# Mutating a nanobody against dethiobiotin synthetase BioD

The target is bacterial ATP-dependent dethiobiotin synthetase BioD: MKEFKKYAVTGIGTDVGKTVVSAILSEALEAHYWKPVQAGDLNFSDTKKVQKYCSNKVRVMQERYALTEPMSPHAAAEIDGINIALSDFKIPEVEANLIVEGAGGLMVPFNAKAETYLDLFKHLNLPTIIVSRHYLGSINHTMMTIELMQREGIEIAGIIYVGDEHKTTEDIIAKKYGLPVIYRVPLAKEITPNFIQEQAQIIKEKL

The starting nanobody, numbered sequentially like the target, is: DVQLQASGGGSVQAGGSLRLSCVASQNIFGTSAVGWYRQVPGSQRERVALIFRESILGAGSVEGRFTISRDNAKNSIYLQMNNLKPEDSAVYYCRAARGRIYWGQGTQVTVSS

The predicted pose of the binder on its target:
């Protein structure tokens, strides 16, 4: 039986580059890409961005929930009259590598019971990659994300940093946790298929 | 099965006013998410005004000009549209959600310059 790599991807917050990282990972692994919940921006969703940026070696999966309002998924679901259940999320049965993109953070709720992406990742039980971009407060957000995942027994595959190296930040996180740094994605003026393919070639040797 | 009937559209000069009405076949507008969306040909429906719990979610393009209201006793919601602009021309749909999304059939609003 051929063994396939399957990863979940979470961010330390919003706007950290999680979708670009997911596209790069998907291209590098020639993977299926799945975003379980899309809230708002349905005309140009994260799934559509991945489809636009990646080659035809990447296959995008249908979202389990596509919600109309660009809000926290729990509120967007309520507005759409949808009750999101944790049991609705099943890892697609595919003979391929898989990248599962989460929301902007672990503690983002998706239903009225206040179940969060933390609960989802525990349910999916995949090794998880943390996307961290440097900004004022990102050390705290990165460490809180790591601490929560470790306490809840989620396997951390490693960290992908976005943007220029920030040695003091990266060193203190590495000293405290000893987690692998898989890659650093440079900031680009424009996200293009060529950029994604170039980054995918580099990261491929590190996966 | 819930049916939503929208009315009150029509043609008006820029700067004019219209009041849209939507009546439901059942008591559904007492739920947490009811309101109005609009659509121009070739575009997706956009939110105009939505009552969500104790709040109103609006749109920047209509801010200060449109007011949503609800009358649960009449199973109705309304959209008061003031200072209309040509870019407000669209089909306006009322919407409610209870286990799924219910849409009205739409009412055309045309604003001429």
């Amino acid at each position: 039986m051929k063994e396939f790599k399957k990863y979940a991807v979470t961010g330390i917050g919003t706007d950290v580059g999680k979708t670009v990282v997911s596209a790069i990972l998907s291209e590098a692994l020639e993977a299926h890409y799945w975003k379980p919940v899309q809230a708002g921006d349905l005309n140009f969703s994260d799934t559509k961005k991945v489809q636009k940026y990646c080659s035809n070696k990447v296959r995008v999966m249908q979202e389990r929930y596509a919600l109309t309002e660009p809000m926290s998924p729990h509120a967007a679901a309520e507005i759409d009259g949808i009750n999101i259940a944790l049991s609705d999320f099943k890892i697609p049965e595919v003979e391929a590598n898989l990248i599962v993109e989460g929301a902007g953070g672990l503690m983002v709720p998706f239903n009225a019971k206040a179940e969060t992406y933390l609960d989802l990742f525990k349910h999916l039980n995949l090794p998880t990659i943390i996307v961290s971009r440097h900004y004022l407060g990102s050390i705290n957000h990165t460490m809180m994300t790591i601490e929560l995942m470790q306490r809840e027994g989620i396997e951390i595959a490693g960290i992908i940093y976005v943007g220029d190296e920030h040695k003091t930040t990266e060193d203190i996180i590495a000293k405290k946790y000893g987690l692998p740094v898989i890659y650093r994605v440079p900031l680009a003026k424009e996200i293009t298929p060529n950029f994604i393919q170039e980054q995918a070639q580099i990261i491929k040797e590190k996966l | 099965d819930v049916q939503l009937q929208a009315s009150g559209g029509g043609s008006v000069q820029a700067g004019g006013s219209l009041r849209l009405s939507c009546v439901a076949s059942q008591n559904i507008f007492g739920t947490s998410a009811v309101g109005w969306y609009r659509q121009v040909p070739g575009s997706q429906r956009e939110r105009v005004a939505l009552i969500f719990r104790e709040s109103i979610l609006g749109a920047g393009s209509v801010e200060g000009r449109f007011t949503i209201s609800r009358d649960n006793a009449k199973n109705s919601i309304y959209l008061q549209m003031n200072n209309l602009k040509p870019e407000d021309s669209a089909v306006y749909y009322c919407r409610a959600a209870r286990g799924r999304i219910y849409w009205g059939q739409g009412t055309q609003v045309t604003v001429s310059s």

All structures and outcomes here come from computed predictions, not measurements.

## CDR1 and CDR3 around target I79

The first candidate is A97V/I101V, at two CDR3 positions that rest against target D80. With this pair in place, the binder is predicted to bind more tightly, and it becomes the baseline. Both valines only graze the target around I79 and G81, while framework Y37 and Q44 lose their hydrogen bonds to target E69 and N43. The contacts don't explain the gain.

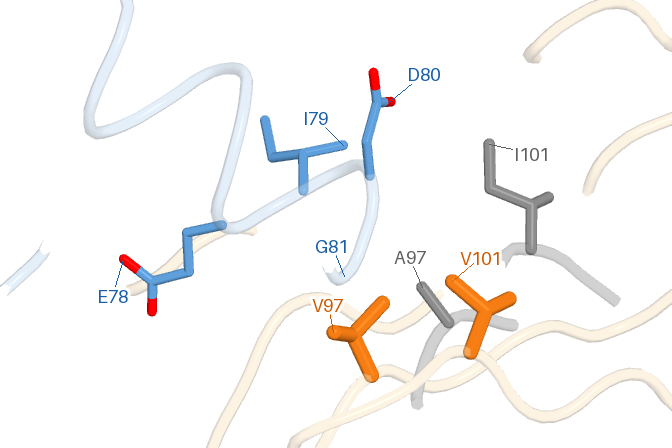
A97V/I101V beside target E78, I79, D80 and G81, with old side chains gray, new ones orange and target residues blue. Throughout, dashed lines are the polar contacts of just the one model drawn; only those that persist from model to model count as bonds in the text.

Next is A33G/G99S. A33 in CDR1 sits against target I79, and G99 in CDR3 brushes target G81. The computed verdict is strongly destabilizing for binding, with no reliable placement on the target. Removing a methyl group beside I79 may cost hydrophobic contact, or serine may restrict a loop that needs glycine.

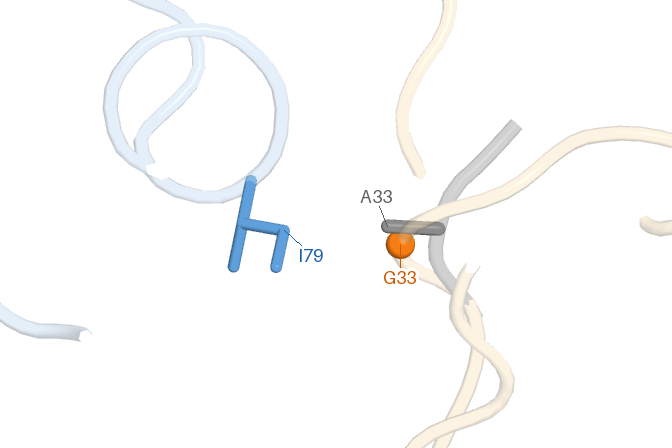
A33G beside target I79, overlaid on the baseline pose.

A33V/V101F enlarges that same alanine and the valine skimming target I79, D80 and G81. After these mutations, the binder is expected to bind far more loosely. No dependable binding geometry emerges. The phenyl ring may be too bulky for this edge, though this pair alone cannot assign blame.

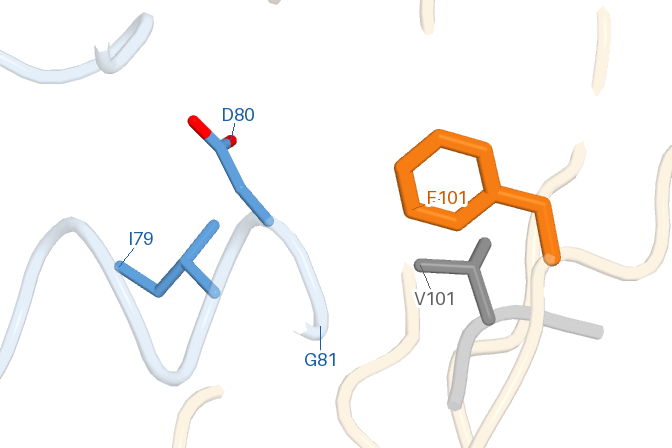
V101F beside target I79, D80 and G81.

A33V/R95K pairs the same mutation beside target I79 with one at CDR3 R95, which hydrogen-bonds to the I79 backbone. Once both are made, the modelled grip is tighter, and this becomes the baseline. K95 keeps the hydrogen bond, while V33 contacts target E78 as well as I79, plausibly filling space that alanine leaves empty. It also makes V101F the likelier culprit in the previous candidate.

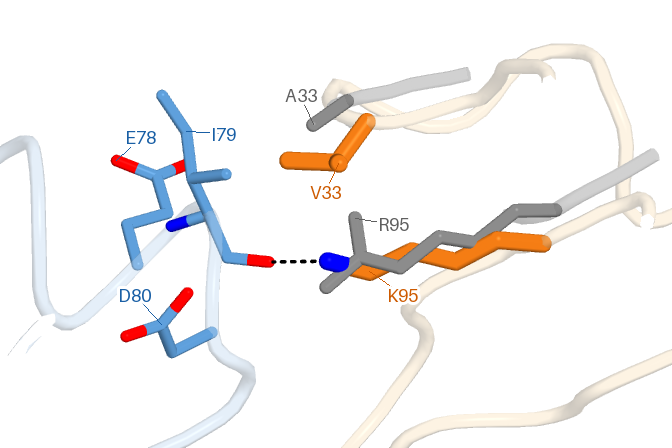
A33V/R95K beside target E78, I79 and D80.

## The loops facing target M71, E78 and G81

L57Y/K95W replaces a CDR2 leucine lightly touching target M71 and I79, plus the lysine bonded to the I79 backbone. The predicted interface is much less stable, and the binder's position is uncertain. Tryptophan probably cannot reproduce lysine's flexible reach to the backbone, and either ring could crowd the site.

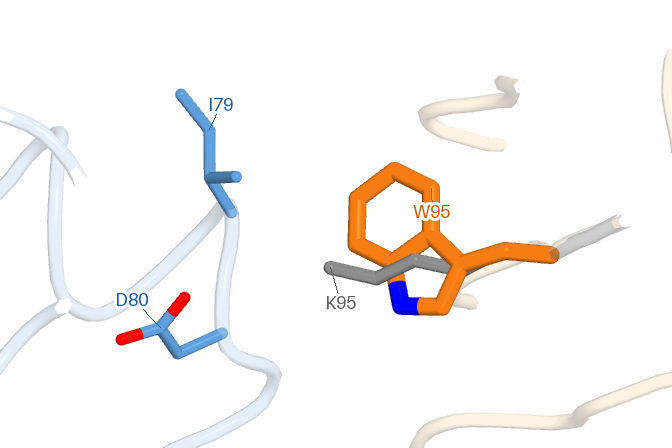
K95W beside target I79 and D80, overlaid on the baseline pose.

R53K/G99L changes the CDR2 arginine that forms a salt bridge with target E78, and the glycine now just reaching target N83. This variant is predicted to bind more loosely. K53 keeps the salt bridge and L99 finds no consistent partner, so I suspect the loss of glycine, although lysine may also fit less well.

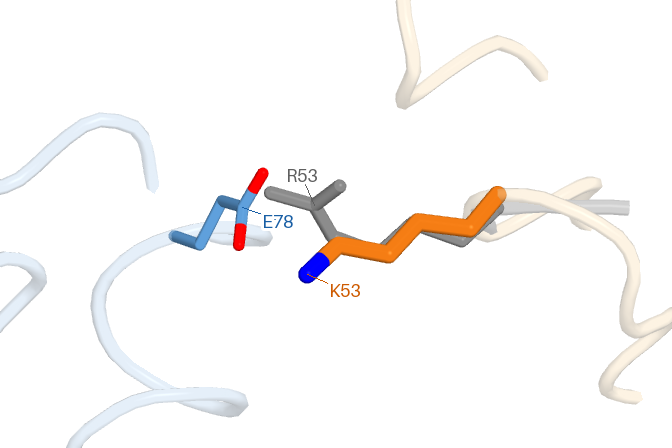
R53K beside target E78.

S32N/R53H alters two partners of target E78: S32 in CDR1 gives it a hydrogen bond, and R53 the salt bridge. The prediction comes out stabilizing, and both mutations join the baseline. N32 makes only glancing contact, but H53 both hydrogen-bonds to E78 and lies against it. A close-fitting ring may suit this glutamate better than a long charged chain, though neither mutation is tested alone.

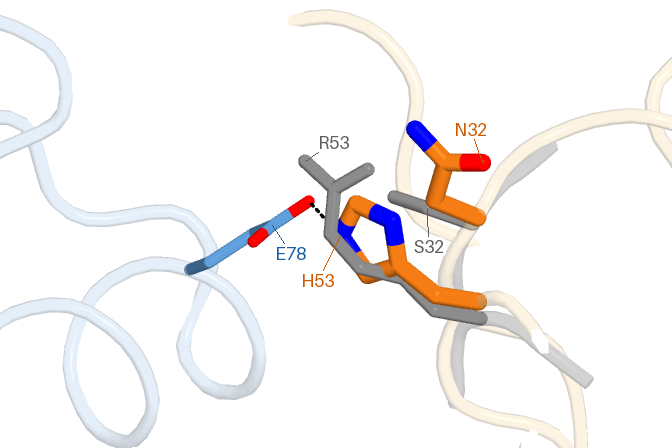
S32N/R53H beside target E78.

V97Q/G99A changes a valine grazing target E78, I79 and G81, and the glycine beside G81. Afterward, the binder is expected to bind much more loosely. Q97 hydrogen-bonds to the backbone of E78 and G81, while A99 has no lasting contact. The new bonds may not repay the cost of stripping water from an amide, and losing glycine could add strain.

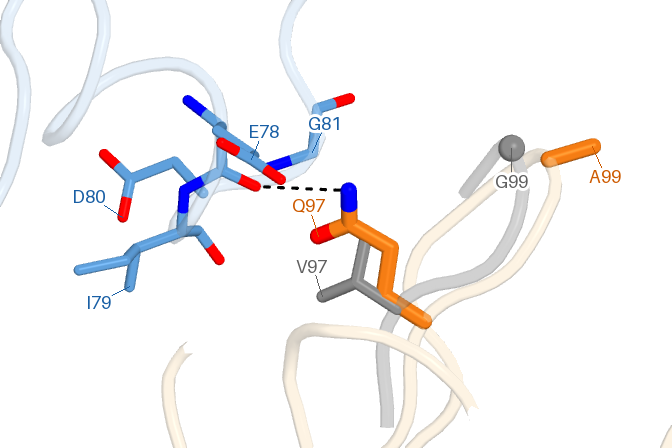
V97Q/G99A beside target E78, I79, D80 and G81.

## Along the target helix from A75 to D80

F52L/V101G shrinks the CDR2 ring spanning target M71, A75, E78 and I79, and removes the side chain skimming I79, D80 and G81. With both made, the predicted grip is far looser than the baseline's. L52 retains only I79 and G101 merely brushes G81, although binder V97 settles against G81. Lost coverage of the helix is the likely cost.

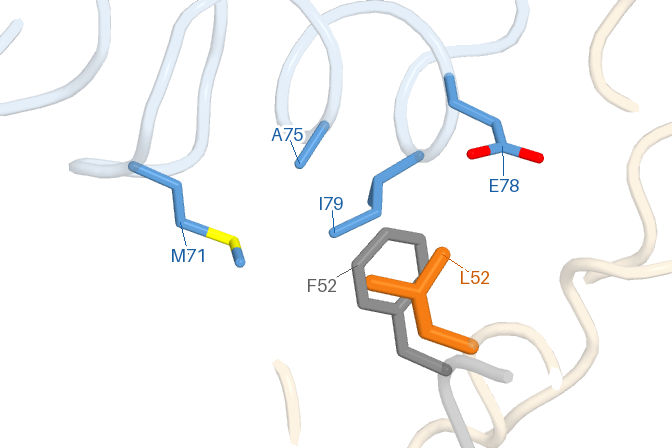
F52L beside target M71, A75, E78 and I79.

In N32F/K95T, the outgoing asparagine lightly touches target E78 and the lysine bonds to the target I79 backbone. The modelled interface is far less stable, with no trustworthy arrangement to inspect. Threonine is probably too short to keep that bond, and F32 may add unwanted bulk.

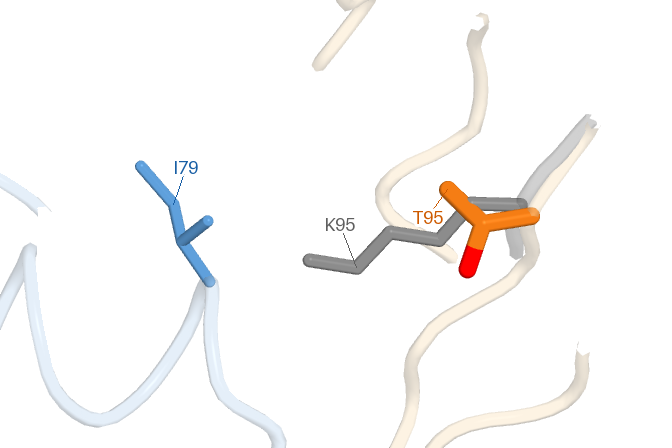
K95T beside target I79, overlaid on the baseline pose.

V33K/L57I replaces the valine nestled against target E78 and I79, and the leucine now resting on target M71. Carrying these, the binder is predicted to bind far more loosely and cannot be placed reliably. Despite the nearby glutamate, a long charged lysine probably fits poorly where valine sits; the altered branching at 57 may contribute.

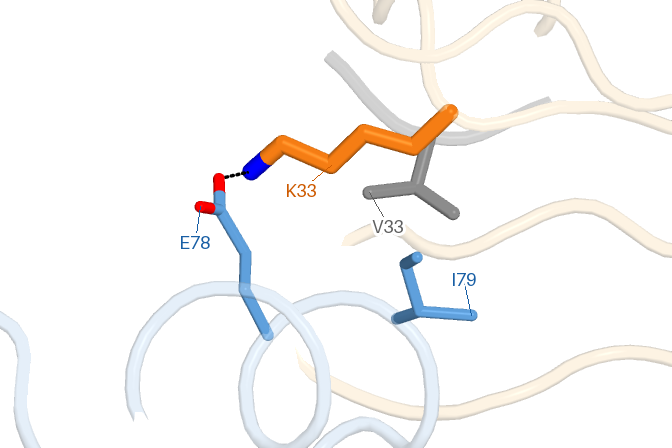
V33K beside target E78 and I79.

F52L/H53K again removes the ring covering target M71 and the helix, along with the histidine bonded to target E78. The computed effect is strongly destabilizing. K53 forms a salt bridge with E78, and L52 contacts only that residue. Both F52L candidates lose coverage and fare badly, suggesting that the broad aromatic face matters.

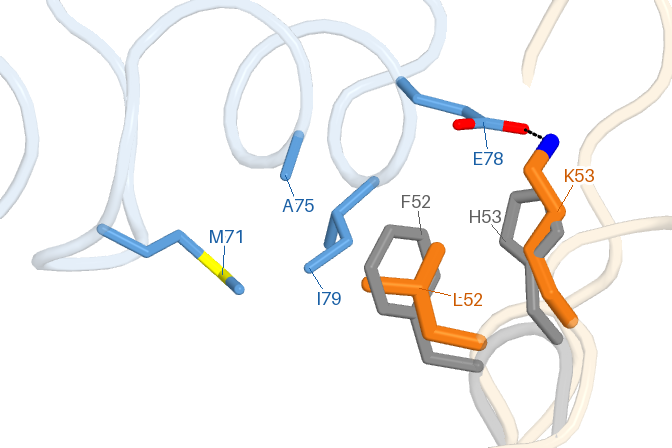
F52L/H53K beside target M71, A75, E78 and I79.

F52Y/K95R adds a hydroxyl to that same ring and restores arginine opposite the target I79 backbone. After this, predicted binding is looser. Y52 keeps the ring's contacts and adds a hydrogen bond to target E78, and R95 keeps the backbone bond. These contacts don't explain the loss; burying the hydroxyl may be costly, or lysine may fit better at 95.

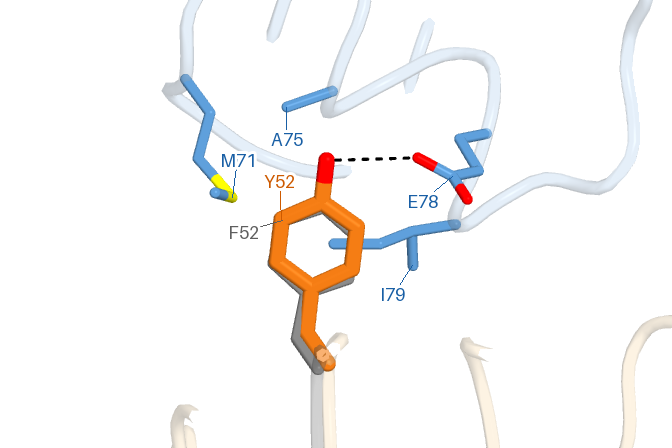
F52Y beside target M71, A75, E78 and I79.

N32M/K95L puts nonpolar residues in place of the light contact with target E78 and the donor to the target I79 backbone. Once they are in, the modelled grip is much looser, and no clear docking emerges. Leucine's side chain cannot donate a hydrogen bond. Together with tryptophan and threonine, it suggests that 95 needs a long, positively charged donor.

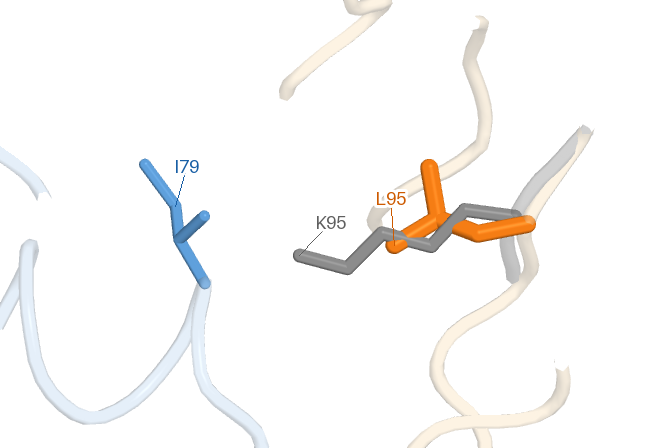
K95L beside target I79, overlaid on the baseline pose.

V33A/V97A restores two starting alanines, where V33 presses against target E78 and I79, and V97 skims those residues and G81. The resulting interface is predicted to be less stable. A33 loses the E78 contact while A97 keeps the same light touches, which points toward position 33 without isolating it.

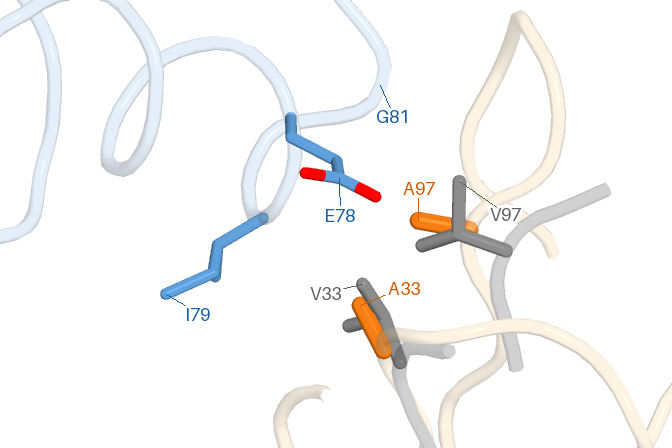
V33A/V97A beside target E78, I79 and G81.

N32D/V33I changes the CDR1 neighbors that respectively brush target E78 and lean on E78 and I79. This version is expected to bind more loosely. I33 keeps valine's partners, while D32 makes no persistent contact. Repulsion between aspartate and E78 is plausible, as is crowding by the larger isoleucine.

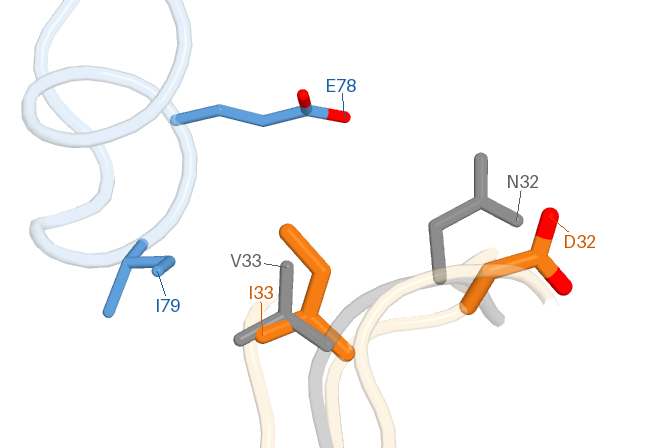
N32D/V33I beside target E78 and I79.

## The flanks at target M71 and G81

L57V/G99A shortens the leucine on target M71 and adds a methyl to the glycine near target G81. The predicted verdict is destabilizing. Neither new residue holds a contact with the target. Valine probably falls short of M71, and this is another loss involving the replacement of G99.

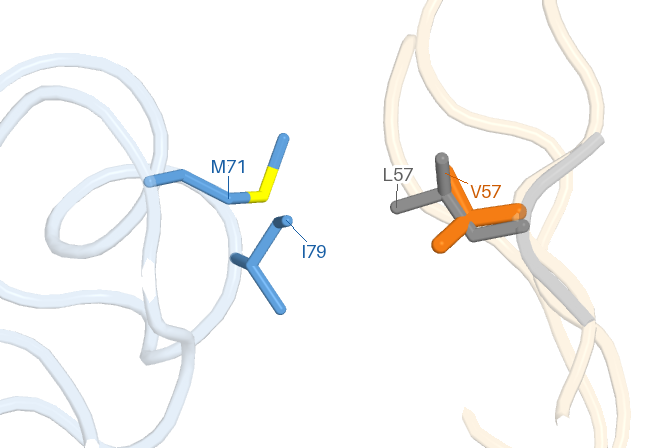
L57V beside target M71 and I79.

L57A/V97N trims that M71 partner further and puts an amide where valine grazes target E78, I79 and G81. After both, computed binding is far looser. N97 hydrogen-bonds to the E78 backbone, but A57 loses the target and binder F52 also loses M71. As with glutamine at 97, a new backbone bond apparently fails to offset the other changes.

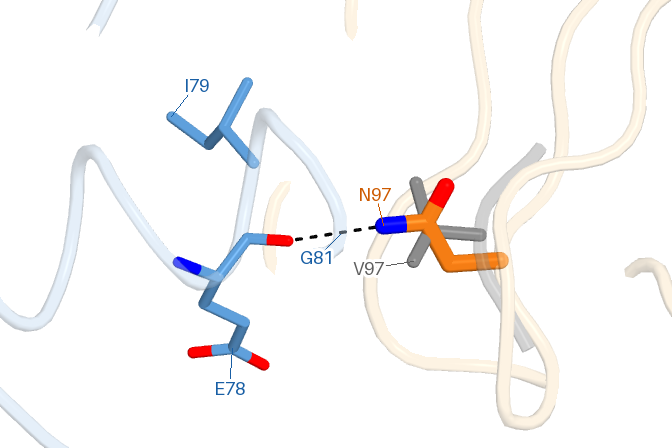
V97N beside target E78, I79 and G81.

## The whole interface

The best design carries S32N/A33V/R53H/R95K/A97V/I101V: DVQLQASGGGSVQAGGSLRLSCVASQNIFGTNVVGWYRQVPGSQRERVALIFHESILGAGSVEGRFTISRDNAKNSIYLQMNNLKPEDSAVYYCKAVRGRVYWGQGTQVTVSS

It is predicted to bind far better than the starting nanobody, with moderate confidence in the modelled interface.

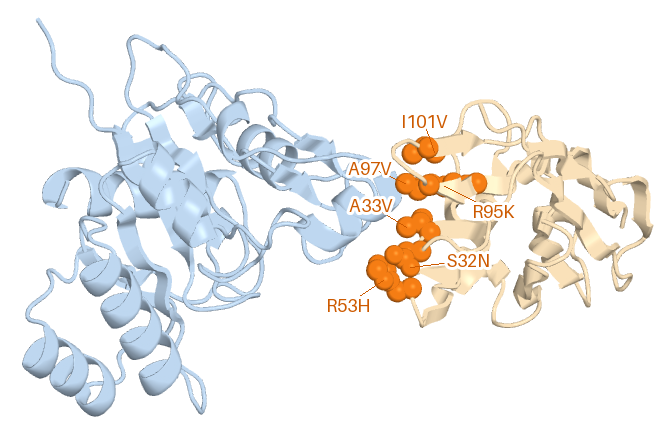
The final complex, with the target pale blue, the binder pale orange and side chains that differ from the start as orange spheres.

The predictions favor close, mostly nonpolar coverage of the target helix around E78 and I79. On the binder, that means valine at 33, phenylalanine at 52, and a leucine at 57 long enough to reach target M71. Histidine at 53 and lysine at 95 supply hydrogen bonds to target E78 and the I79 backbone. Binder L50 against target I79 and the salt bridge from binder R47 to target E69 complete the interface, though neither is varied.

Because mutations come in pairs, single-position preferences remain inferences. The predictions favor keeping G99 and valines at 97 and 101. They disfavor shrinking 52 or 57, putting glycine or lysine at 33, dropping the long basic side chain at 95, and trading nonpolar contact for extra hydrogen bonds.